# Nanobody mutations against Pseudomonas profilin

Target, profilin from Pseudomonas: MSWQAYVDNNLVGTGFVSQGAILGLDGSTWASSPGLCIAPDQIKPVADGLAGILDLGELLKKGLTVNFKKYLVVSPPDSKIITGRGYGDGIVITKTKHSIIVGFHYDSMAPGKCASAVEKLADELIELGY

Starting nanobody, numbered sequentially along the chain: QVQLQESGGGLVQSGGSLRLSCAASRNVSRLQGAGWYRQAPGNQRELVASILFSGITNYVDSVKGRFTISRDIAENTVYLQMNSLNPEDTAVYYCKGLFWRRGSSDLYWGKGTQVTVSS

Co-folded model of the target and the binder:
């Protein structure tokens, strides 16, 4: 699968992302690291909020549930990249023109480097028209 | 470092066809995606077509149905078949490639190839 190569190489292969996923804007999984279970109803509202379709302010203040875990949002409200802190790990979410990119990192990993890896992949795909 | 070389440009009459090629060094790592861009005099460089490693393609409206992007993964080569050319397609055409190497990815530009369509 071709989308899996982006997860495996451009996210996990950087060494700054413990697990990653690429999803369609409808929340369907195109590729993911083993063991992730990201439901469409968990992730699609976040993507809609990043796209300006929904106001996520109160939901983001209360936190996100992704992959059966709750994350407190720590990014600024108008950020194009949502970052959150959970118990023992962190999450980064952003979108491209046609997809959602999610990266996770352990507490022992640098959150900023995970966010940079996720953002870099998103920017490269957007540059190519995706 | 990745080196990209375009070829196949030239002069063609209106209604004609050209096939552009963009070849990358085989010693560079994996091609993850590529695009063809063009720049006419006095204009900004614009995306024309792109292709991901998966074979998913994207085209701007002005070339849909006339241009076809493809790639040969084994040869690290990207192609643009341009049919039904008209003078408005006259431009320098650039290849841009996304490559994964040494735990990182980067985008690289080719040097460009001139396409001139006469009436």
């Amino acid at each position: 699968m071709s989308w899996q190569a982006y997860v495996d190489n451009n996210l996990v292969g950087t060494g700054f992302v413990s697990q990653g996923a690429i999803l369609g804007l409808d929340g369907s999984t195109w590729a993911s690291s083993p063991g992730l279970c990201i439901a469409p109803d968990q992730i699609k509202p976040v993507a809609d909020g990043l796209a300006g379709i929904l106001d996520l302010g109160e939901l983001l203040k209360k936190g996100l549930t992704v992959n059966f875990k709750k994350y407190l949002v720590v990014s600024p409200p108008d950020s194009k990249i949502i970052t959150g802190r959970g118990y023992g790990d962190g999450i980064v979410i952003t979108k491209t023109k046609h997809s959602i990119i999610v990266g996770f990192h352990y507490d022992s990993m640098a959150p900023g480097k995970c966010a940079s890896a996720v953002e870099k992949l998103a920017d490269e795909l957007i540059e190519l028209g995706y | 470092q990745v080196q990209l070389q375009e070829s196949g440009g030239g002069l063609v009459q209106s209604g004609g066809s050209l096939r552009l090629s963009c070849a990358a060094s085989r010693n560079v790592s994996r091609l993850q995606g590529a695009g063809w861009y063009r720049q006419a005099p006095g204009n900004q460089r614009e995306l024309v077509a792109s292709i991901l490693f998966s074979g998913i393609t994207n085209y701007v409206d002005s070339v849909k149905g006339r241009f076809t992007i493809s790639r040969d993964i084994a040869e690290n080569t990207v192609y643009l078949q341009m049919n039904s050319l008209n003078p408005e397609d006259t431009a320098v055409y650039y290849c841009k490639g996304l490559f994964w190497r040494r735990g990182s990815s980067d985008l690289y530009w080719g040097k460009g190839t001139q396409v001139t369509v006469s009436s």

Every structure and binding outcome here is computed, and none has been measured.

## The CDR2 and CDR3 contacts

Step 1. Note on S50L: predicted binding goes down sharply from the starting design, which remains the running best. Ser50, in the binder's CDR2, lies against target Leu128 and hydrogen-bonds to its backbone, while its own backbone bonds to target Tyr130. The leucine variant has no reliable modelled pose. Losing the hydroxyl is a likely cause, and added bulk may contribute.

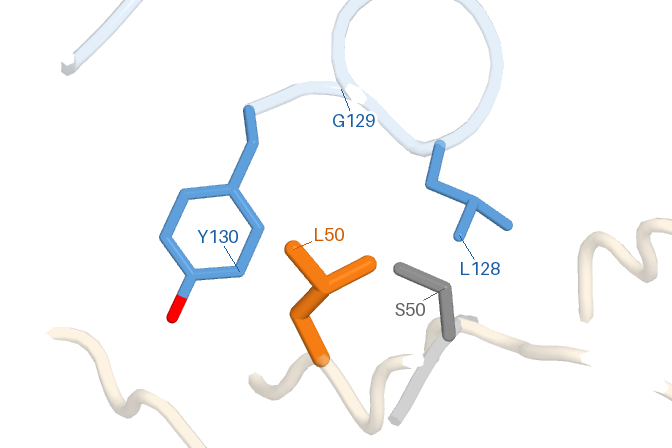
S50L beside target Leu128, Gly129 and Tyr130, with the old side chain gray, the new one orange and the target's residues blue. Here and below, any dashes link polar atoms that lie close in one sampled model; only those that persist from model to model count as bonds in the text.

Step 2. If S50K is tested, it is expected to come out far behind the running best. Lysine can donate hydrogen bonds, but its long, charged side chain seems a poor substitute for serine's short reach to the target's Leu128 backbone. The model cannot place this variant with confidence.

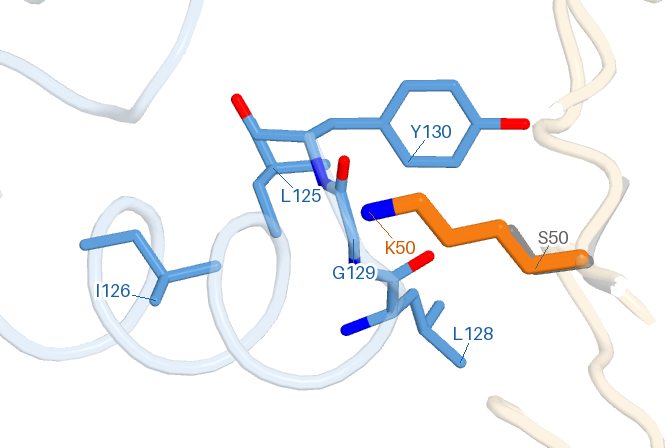
S50K laid onto the earlier pose, near target Leu125, Leu128 and Tyr130.

Step 3. Versus the running best, the W100L variant is probably the weaker binder. Trp100, in CDR3, rests on a target helix at Asn9, Asn10 and Gly13. Glycine leaves the helix surface open to a broad, flat ring, which leucine presumably cannot match. No dependable pose emerges.

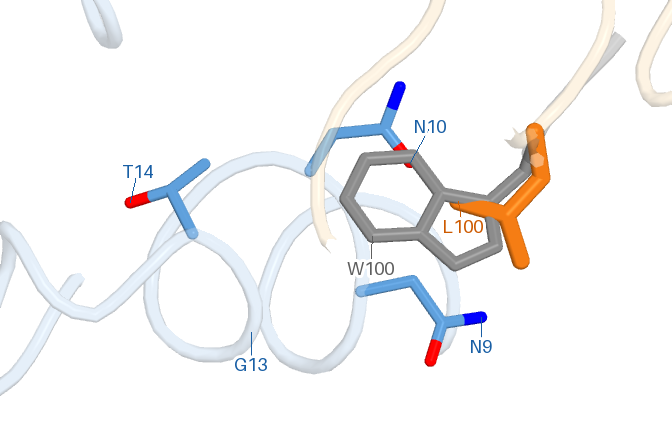
W100L with target Asn9, Asn10, Gly13 and Thr14.

Step 4. Note on L52Y: predicted binding falls steeply. The binder's Leu52, in CDR2, nestles against the aromatic rings of target Trp3 and Tyr130. Tyrosine may be too large and rigid for that space, though the variant's pose is too uncertain to show a clash.

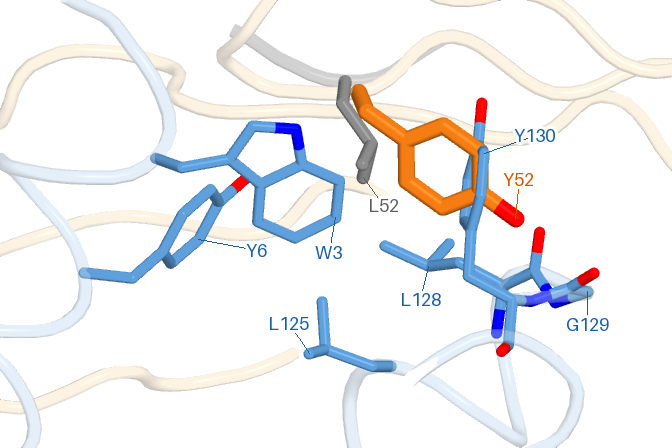
L52Y laid onto the earlier pose, among target Trp3, Tyr6, Leu125, Leu128 and Tyr130.

## Along the target's helices and Tyr130

Step 5. If R30I+S104T is tested, it is predicted to come out ahead, and it becomes the running best. In CDR1, Ile30 only grazes target Asn9, as arginine did. In CDR3, Thr104 retains a hydroxyl and keeps serine's hydrogen bond to target Lys120. The new contacts lie elsewhere: binder Leu52 reaches target Leu125, and the backbone of binder Phe53 bonds to target Tyr6. The nanobody may sit more snugly, but neither mutation can be credited alone.

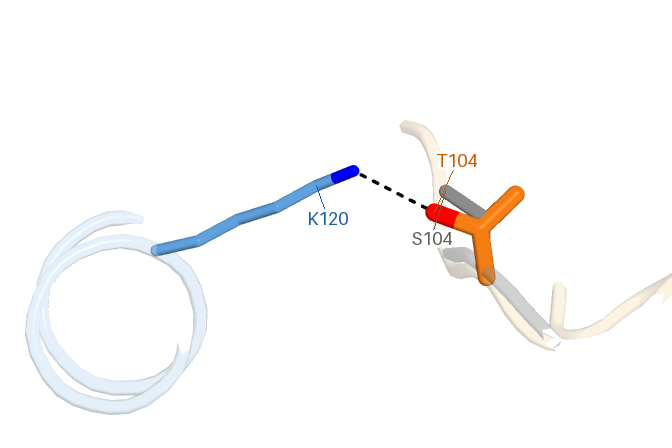
S104T with target Lys120.

Step 6. Versus the running best, the I51V+L52Y variant is probably a far weaker binder. Ile51, in CDR2, only brushes target Tyr130, whereas Leu52 now fits among target Trp3, Leu125, Leu128 and Tyr130. The variant yields no trustworthy pose. L52Y was already damaging alone, so it is the likelier cause, and shortening its neighbor does not rescue it.

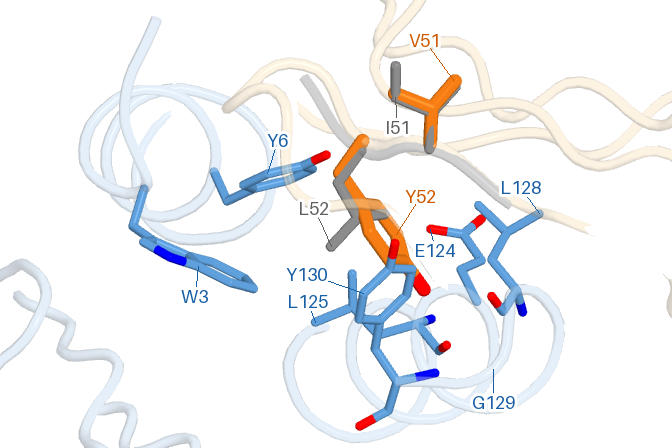
I51V+L52Y laid onto the earlier pose, near target Trp3, Leu125, Leu128 and Tyr130.

Step 7. Note on S105I: computed binding drops a long way. Ser105, in CDR3, links the target's two terminal helices, hydrogen-bonding to Asn10 and Glu124 through its side chain and to Lys120 through its backbone. Isoleucine removes the hydroxyl and brings a branched, oily group into this polar spot, which plausibly explains why no clear pose is found.

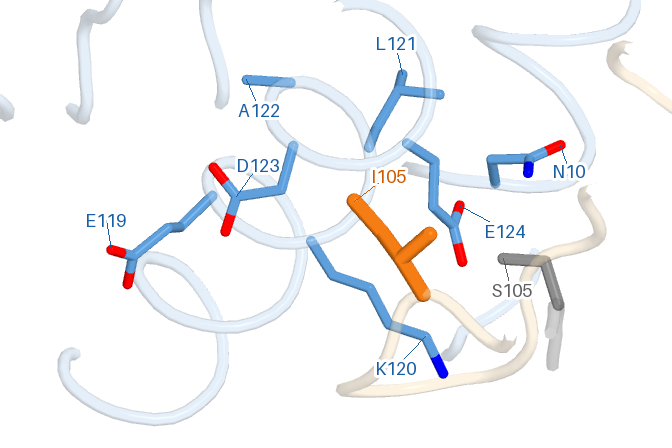
S105I laid onto the earlier pose, near target Asn10, Lys120 and Glu124.

Step 8. If G35F is tested, it is expected to finish well behind the running best. Gly35, at the end of CDR1, makes only glancing contact with target Leu128. A phenyl ring might seem a good partner for that leucine, but the modelled pose becomes unreliable. There may be no room for it, either against the target or within the nanobody.

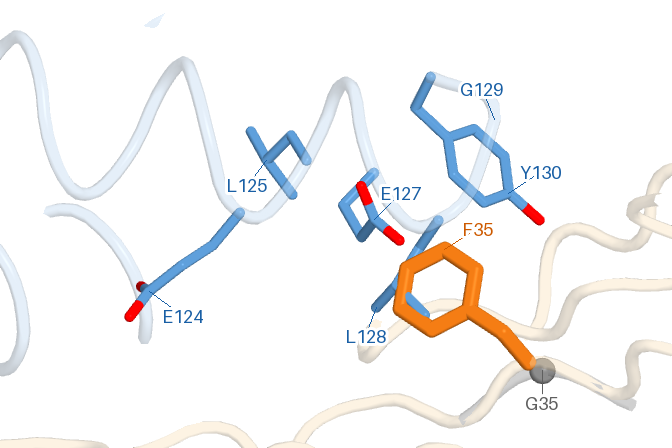
G35F laid onto the earlier pose, near target Glu124, Glu127, Leu128 and Tyr130.

Step 9. Versus the running best, the I56V variant is probably an equally good binder, and it is not carried forward. Valine at this CDR2 position keeps isoleucine's packing and backbone hydrogen bond with target Tyr130 but no longer reaches target Trp3. That extra reach appears dispensable.

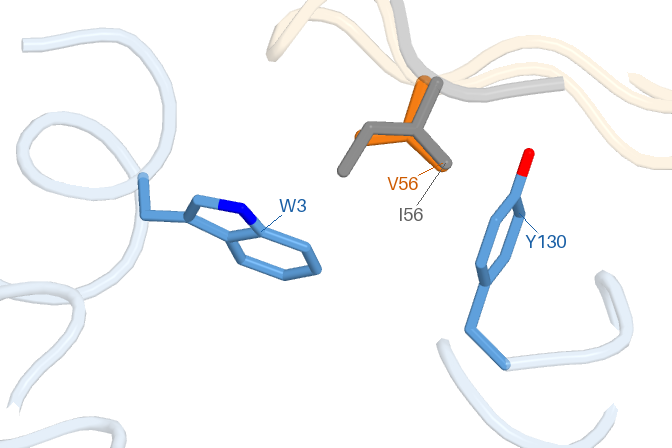
I56V with target Trp3 and Tyr130.

Step 10. Note on S50A: predicted binding goes down heavily. Alanine is essentially serine without the hydroxyl, so crowding cannot readily explain the loss of a well-defined pose. Leucine, lysine and alanine all give up the serine's hydrogen bond to the target's Leu128 backbone, which points to that bond as an anchor.

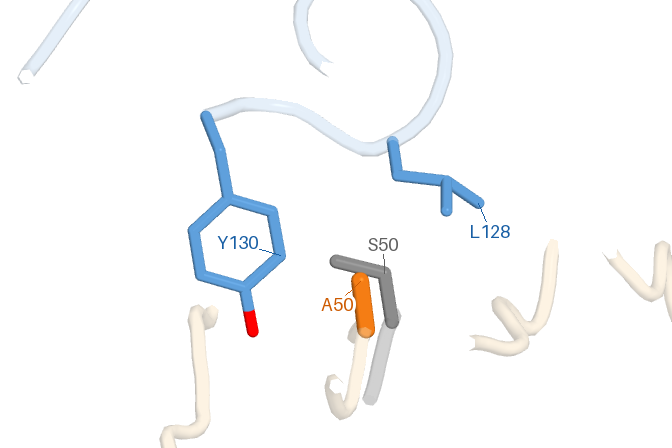
S50A with target Leu128 and Tyr130.

Step 11. If W100I is tested, it is predicted to trail the running best by a wide margin. Like leucine, isoleucine leaves the binder without a convincing pose. Both are hydrophobic, so tryptophan's value against target Asn9, Asn10 and Gly13 probably lies in the size and flatness of its ring.

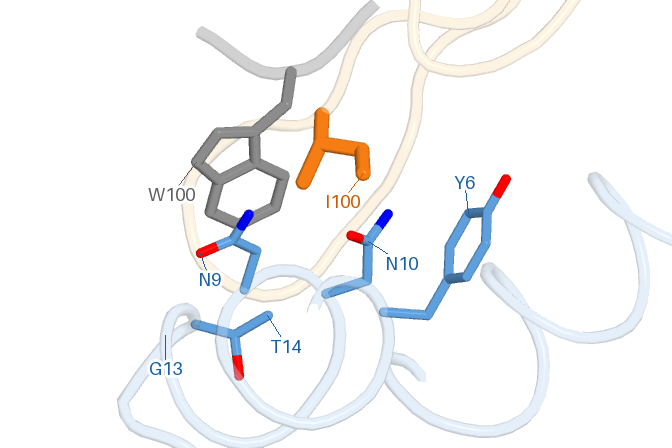
W100I laid onto the earlier pose, near target Asn9, Asn10 and Gly13.

## The target's N-terminal region

Step 12. Versus the running best, the F53M variant is probably the stronger binder, and it is carried forward. Phe53, in CDR2, lies against target Met1, Ala5 and Tyr6. Methionine keeps the Ala5 and Tyr6 packing and the backbone bond to Tyr6 but lets go of Met1. Binder Ser50 also loses its backbone bond to target Tyr130. These losses do not explain the gain, though a flexible side chain may settle here more easily than a ring.

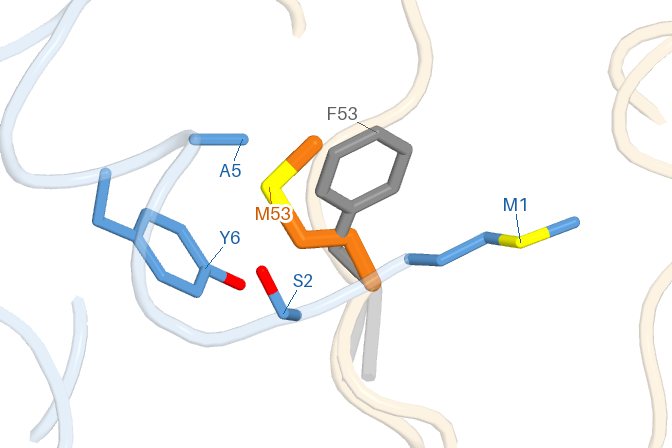
F53M with target Met1, Ser2, Ala5 and Tyr6.

Step 13. Note on Q32H+M53L: predicted binding is greatly reduced, and no firm pose remains. Gln32, in CDR1, packs against target Tyr6, bonds to it through the backbone and hydrogen-bonds to target Asn10. Histidine may miss that reach to Asn10, or branched leucine may fit Ala5 and Tyr6 less well than Met53 does. The two effects cannot be separated.

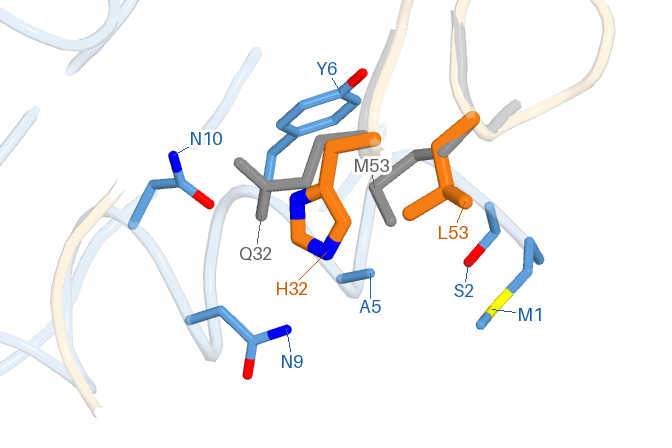
Q32H+M53L with target Met1, Ala5, Tyr6 and Asn10.

Step 14. If S54P is tested, it is expected to beat the running best, and it takes that place. Ser54, in CDR2, touches target Ser2 and Trp3, while proline makes no lasting contact. Binder Met53 shifts from target Ala5 onto Ser2 and Trp3, binder Gln32 picks up target Met1, and binder Ile56 leaves Trp3. Proline restricts the backbone, so it may help by shaping the loop and positioning its neighbors.

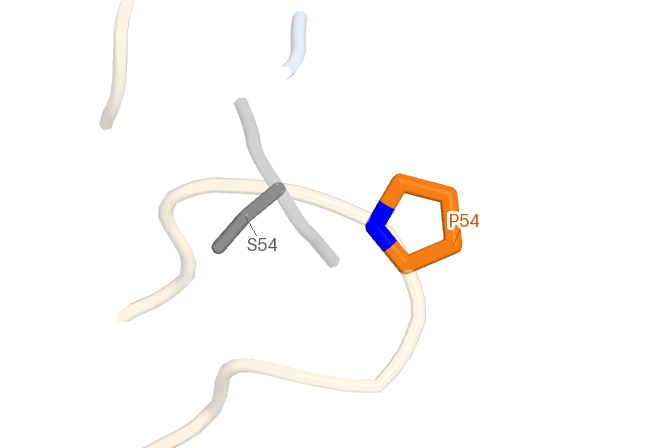
S54P with the old binder laid onto the new pose and no target residue close enough to draw.

## The C-terminal helix and its surroundings

Step 15. Versus the running best, the L107F variant is probably the tighter binder, and it is kept. Leu107, in CDR3, now rests on target Glu124 and Glu127, and phenylalanine extends that contact to Leu128. In the binder's framework, Tyr37 gains a hydrogen bond to Glu127 and Leu47 meets Leu128, while CDR3's Leu98 loses touch with Leu128. The broader ring seems to cover this helix face better, including the hydrocarbon stems of the glutamates.

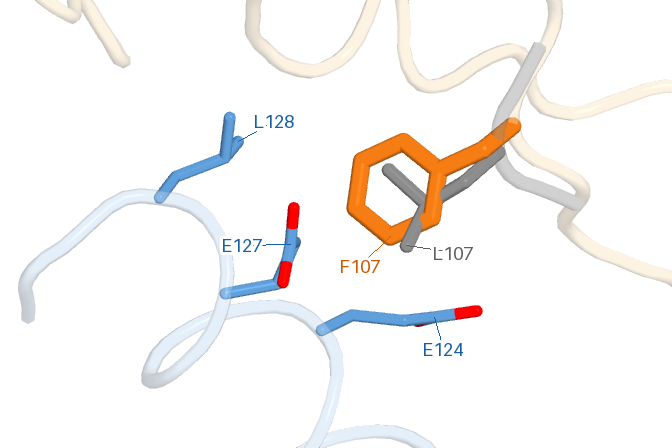
L107F with target Glu124, Glu127 and Leu128.

Step 16. Note on G35R: computed binding goes down steeply. Arginine could in principle pair with nearby target Glu127, but the model finds no settled pose. Phenylalanine and arginine differ in chemistry and share bulk, suggesting that the binder needs the space Gly35 leaves beside target Leu128.

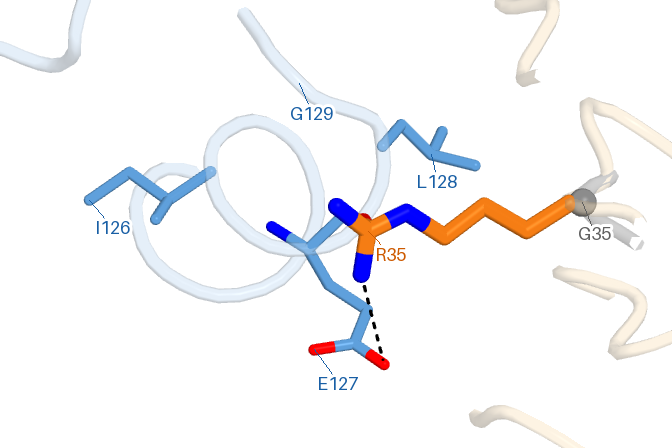
G35R with target Ile126, Glu127, Leu128 and Gly129.

Step 17. If S105T is tested, it is predicted to come out far behind the running best. Threonine keeps the hydrogen bond to target Glu124 and the backbone bond to Lys120 but loses the bond to Asn10. Binder Trp100 slips off Asn10 as well. A hydroxyl alone is apparently not enough. Threonine and isoleucine both branch next to the backbone, which may disrupt the bridge between the helices.

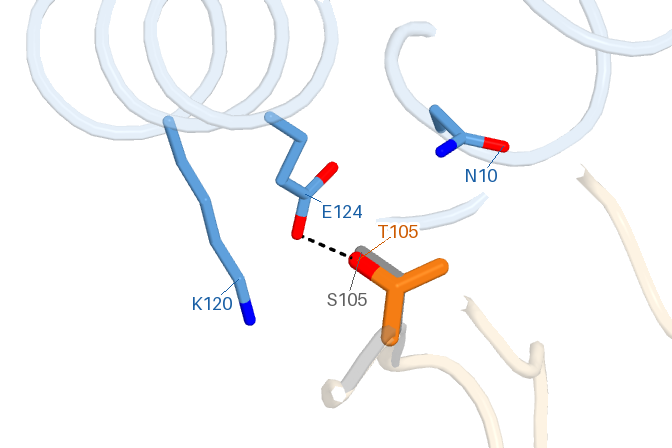
S105T with target Asn10, Lys120 and Glu124.

Step 18. Versus the running best, the G103H+D106Q variant is probably about as good a binder, so neither CDR3 mutation is kept. Gly103 only skims target Gly13 and Thr14, whereas histidine hydrogen-bonds to the Gly13 backbone, and binder Trp100 regains its packing there. Position 106 stays marginal, with aspartate grazing target Lys120 and glutamine grazing Glu124. The added contacts bring no clear net benefit.

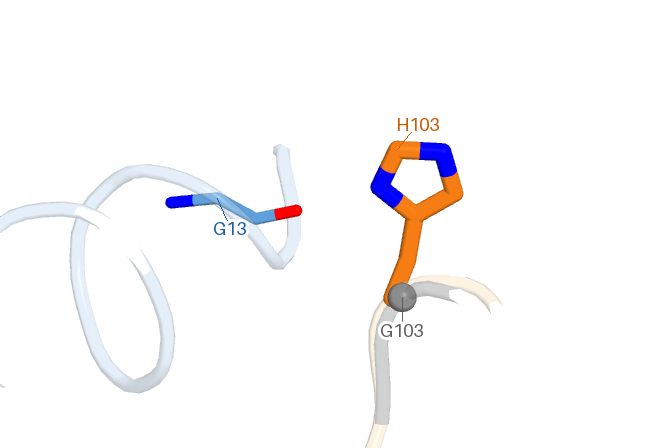
G103H with target Gly13.

## What profilin wants from a binder

The best design carries R30I+F53M+S54P+S104T+L107F. It is predicted to bind far better than the start, with a confidently modelled interface.

Final nanobody: QVQLQESGGGLVQSGGSLRLSCAASRNVSILQGAGWYRQAPGNQRELVASILMPGITNYVDSVKGRFTISRDIAENTVYLQMNSLNPEDTAVYYCKGLFWRRGTSDFYWGKGTQVTVSS

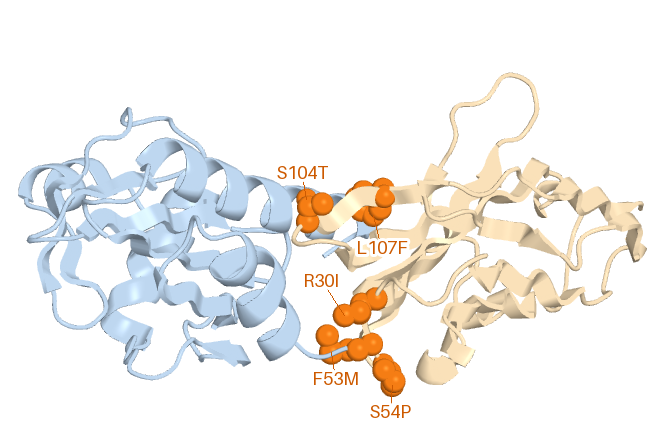
The whole final complex, with the target pale blue, the binder pale orange and side chains that differ from the start as orange spheres.

The predictions favor small, precisely placed hydroxyls at two binder positions. Ser50 bonds to the target's Leu128 backbone, and Ser105 bridges target Asn10 and Glu124. Every replacement tried at either site does much worse, even alanine at 50 and threonine at 105.

Around these serines, the predictions favor hydrophobic side chains matched in shape to the target: Leu52 among Trp3, Leu125 and Tyr130, Trp100 over Asn9 and Asn10, and Phe107 across Glu124, Glu127 and Leu128. Near the target's N-terminus they prefer flexible Met53 followed by rigid Pro54. Binder position 56 accepts isoleucine or valine against Tyr130.

Polar contacts complete the modelled interface. Binder Gln32 bonds to target Tyr6 and Asn10, Thr104 bonds to Lys120, and Tyr37 and Lys96 hold Glu127 by hydrogen bonding and a salt bridge, although none of these positions is varied alone.

The predictions disfavor bulk at binder position 35, tyrosine at 52, smaller aliphatic replacements for Trp100 and branching at 105.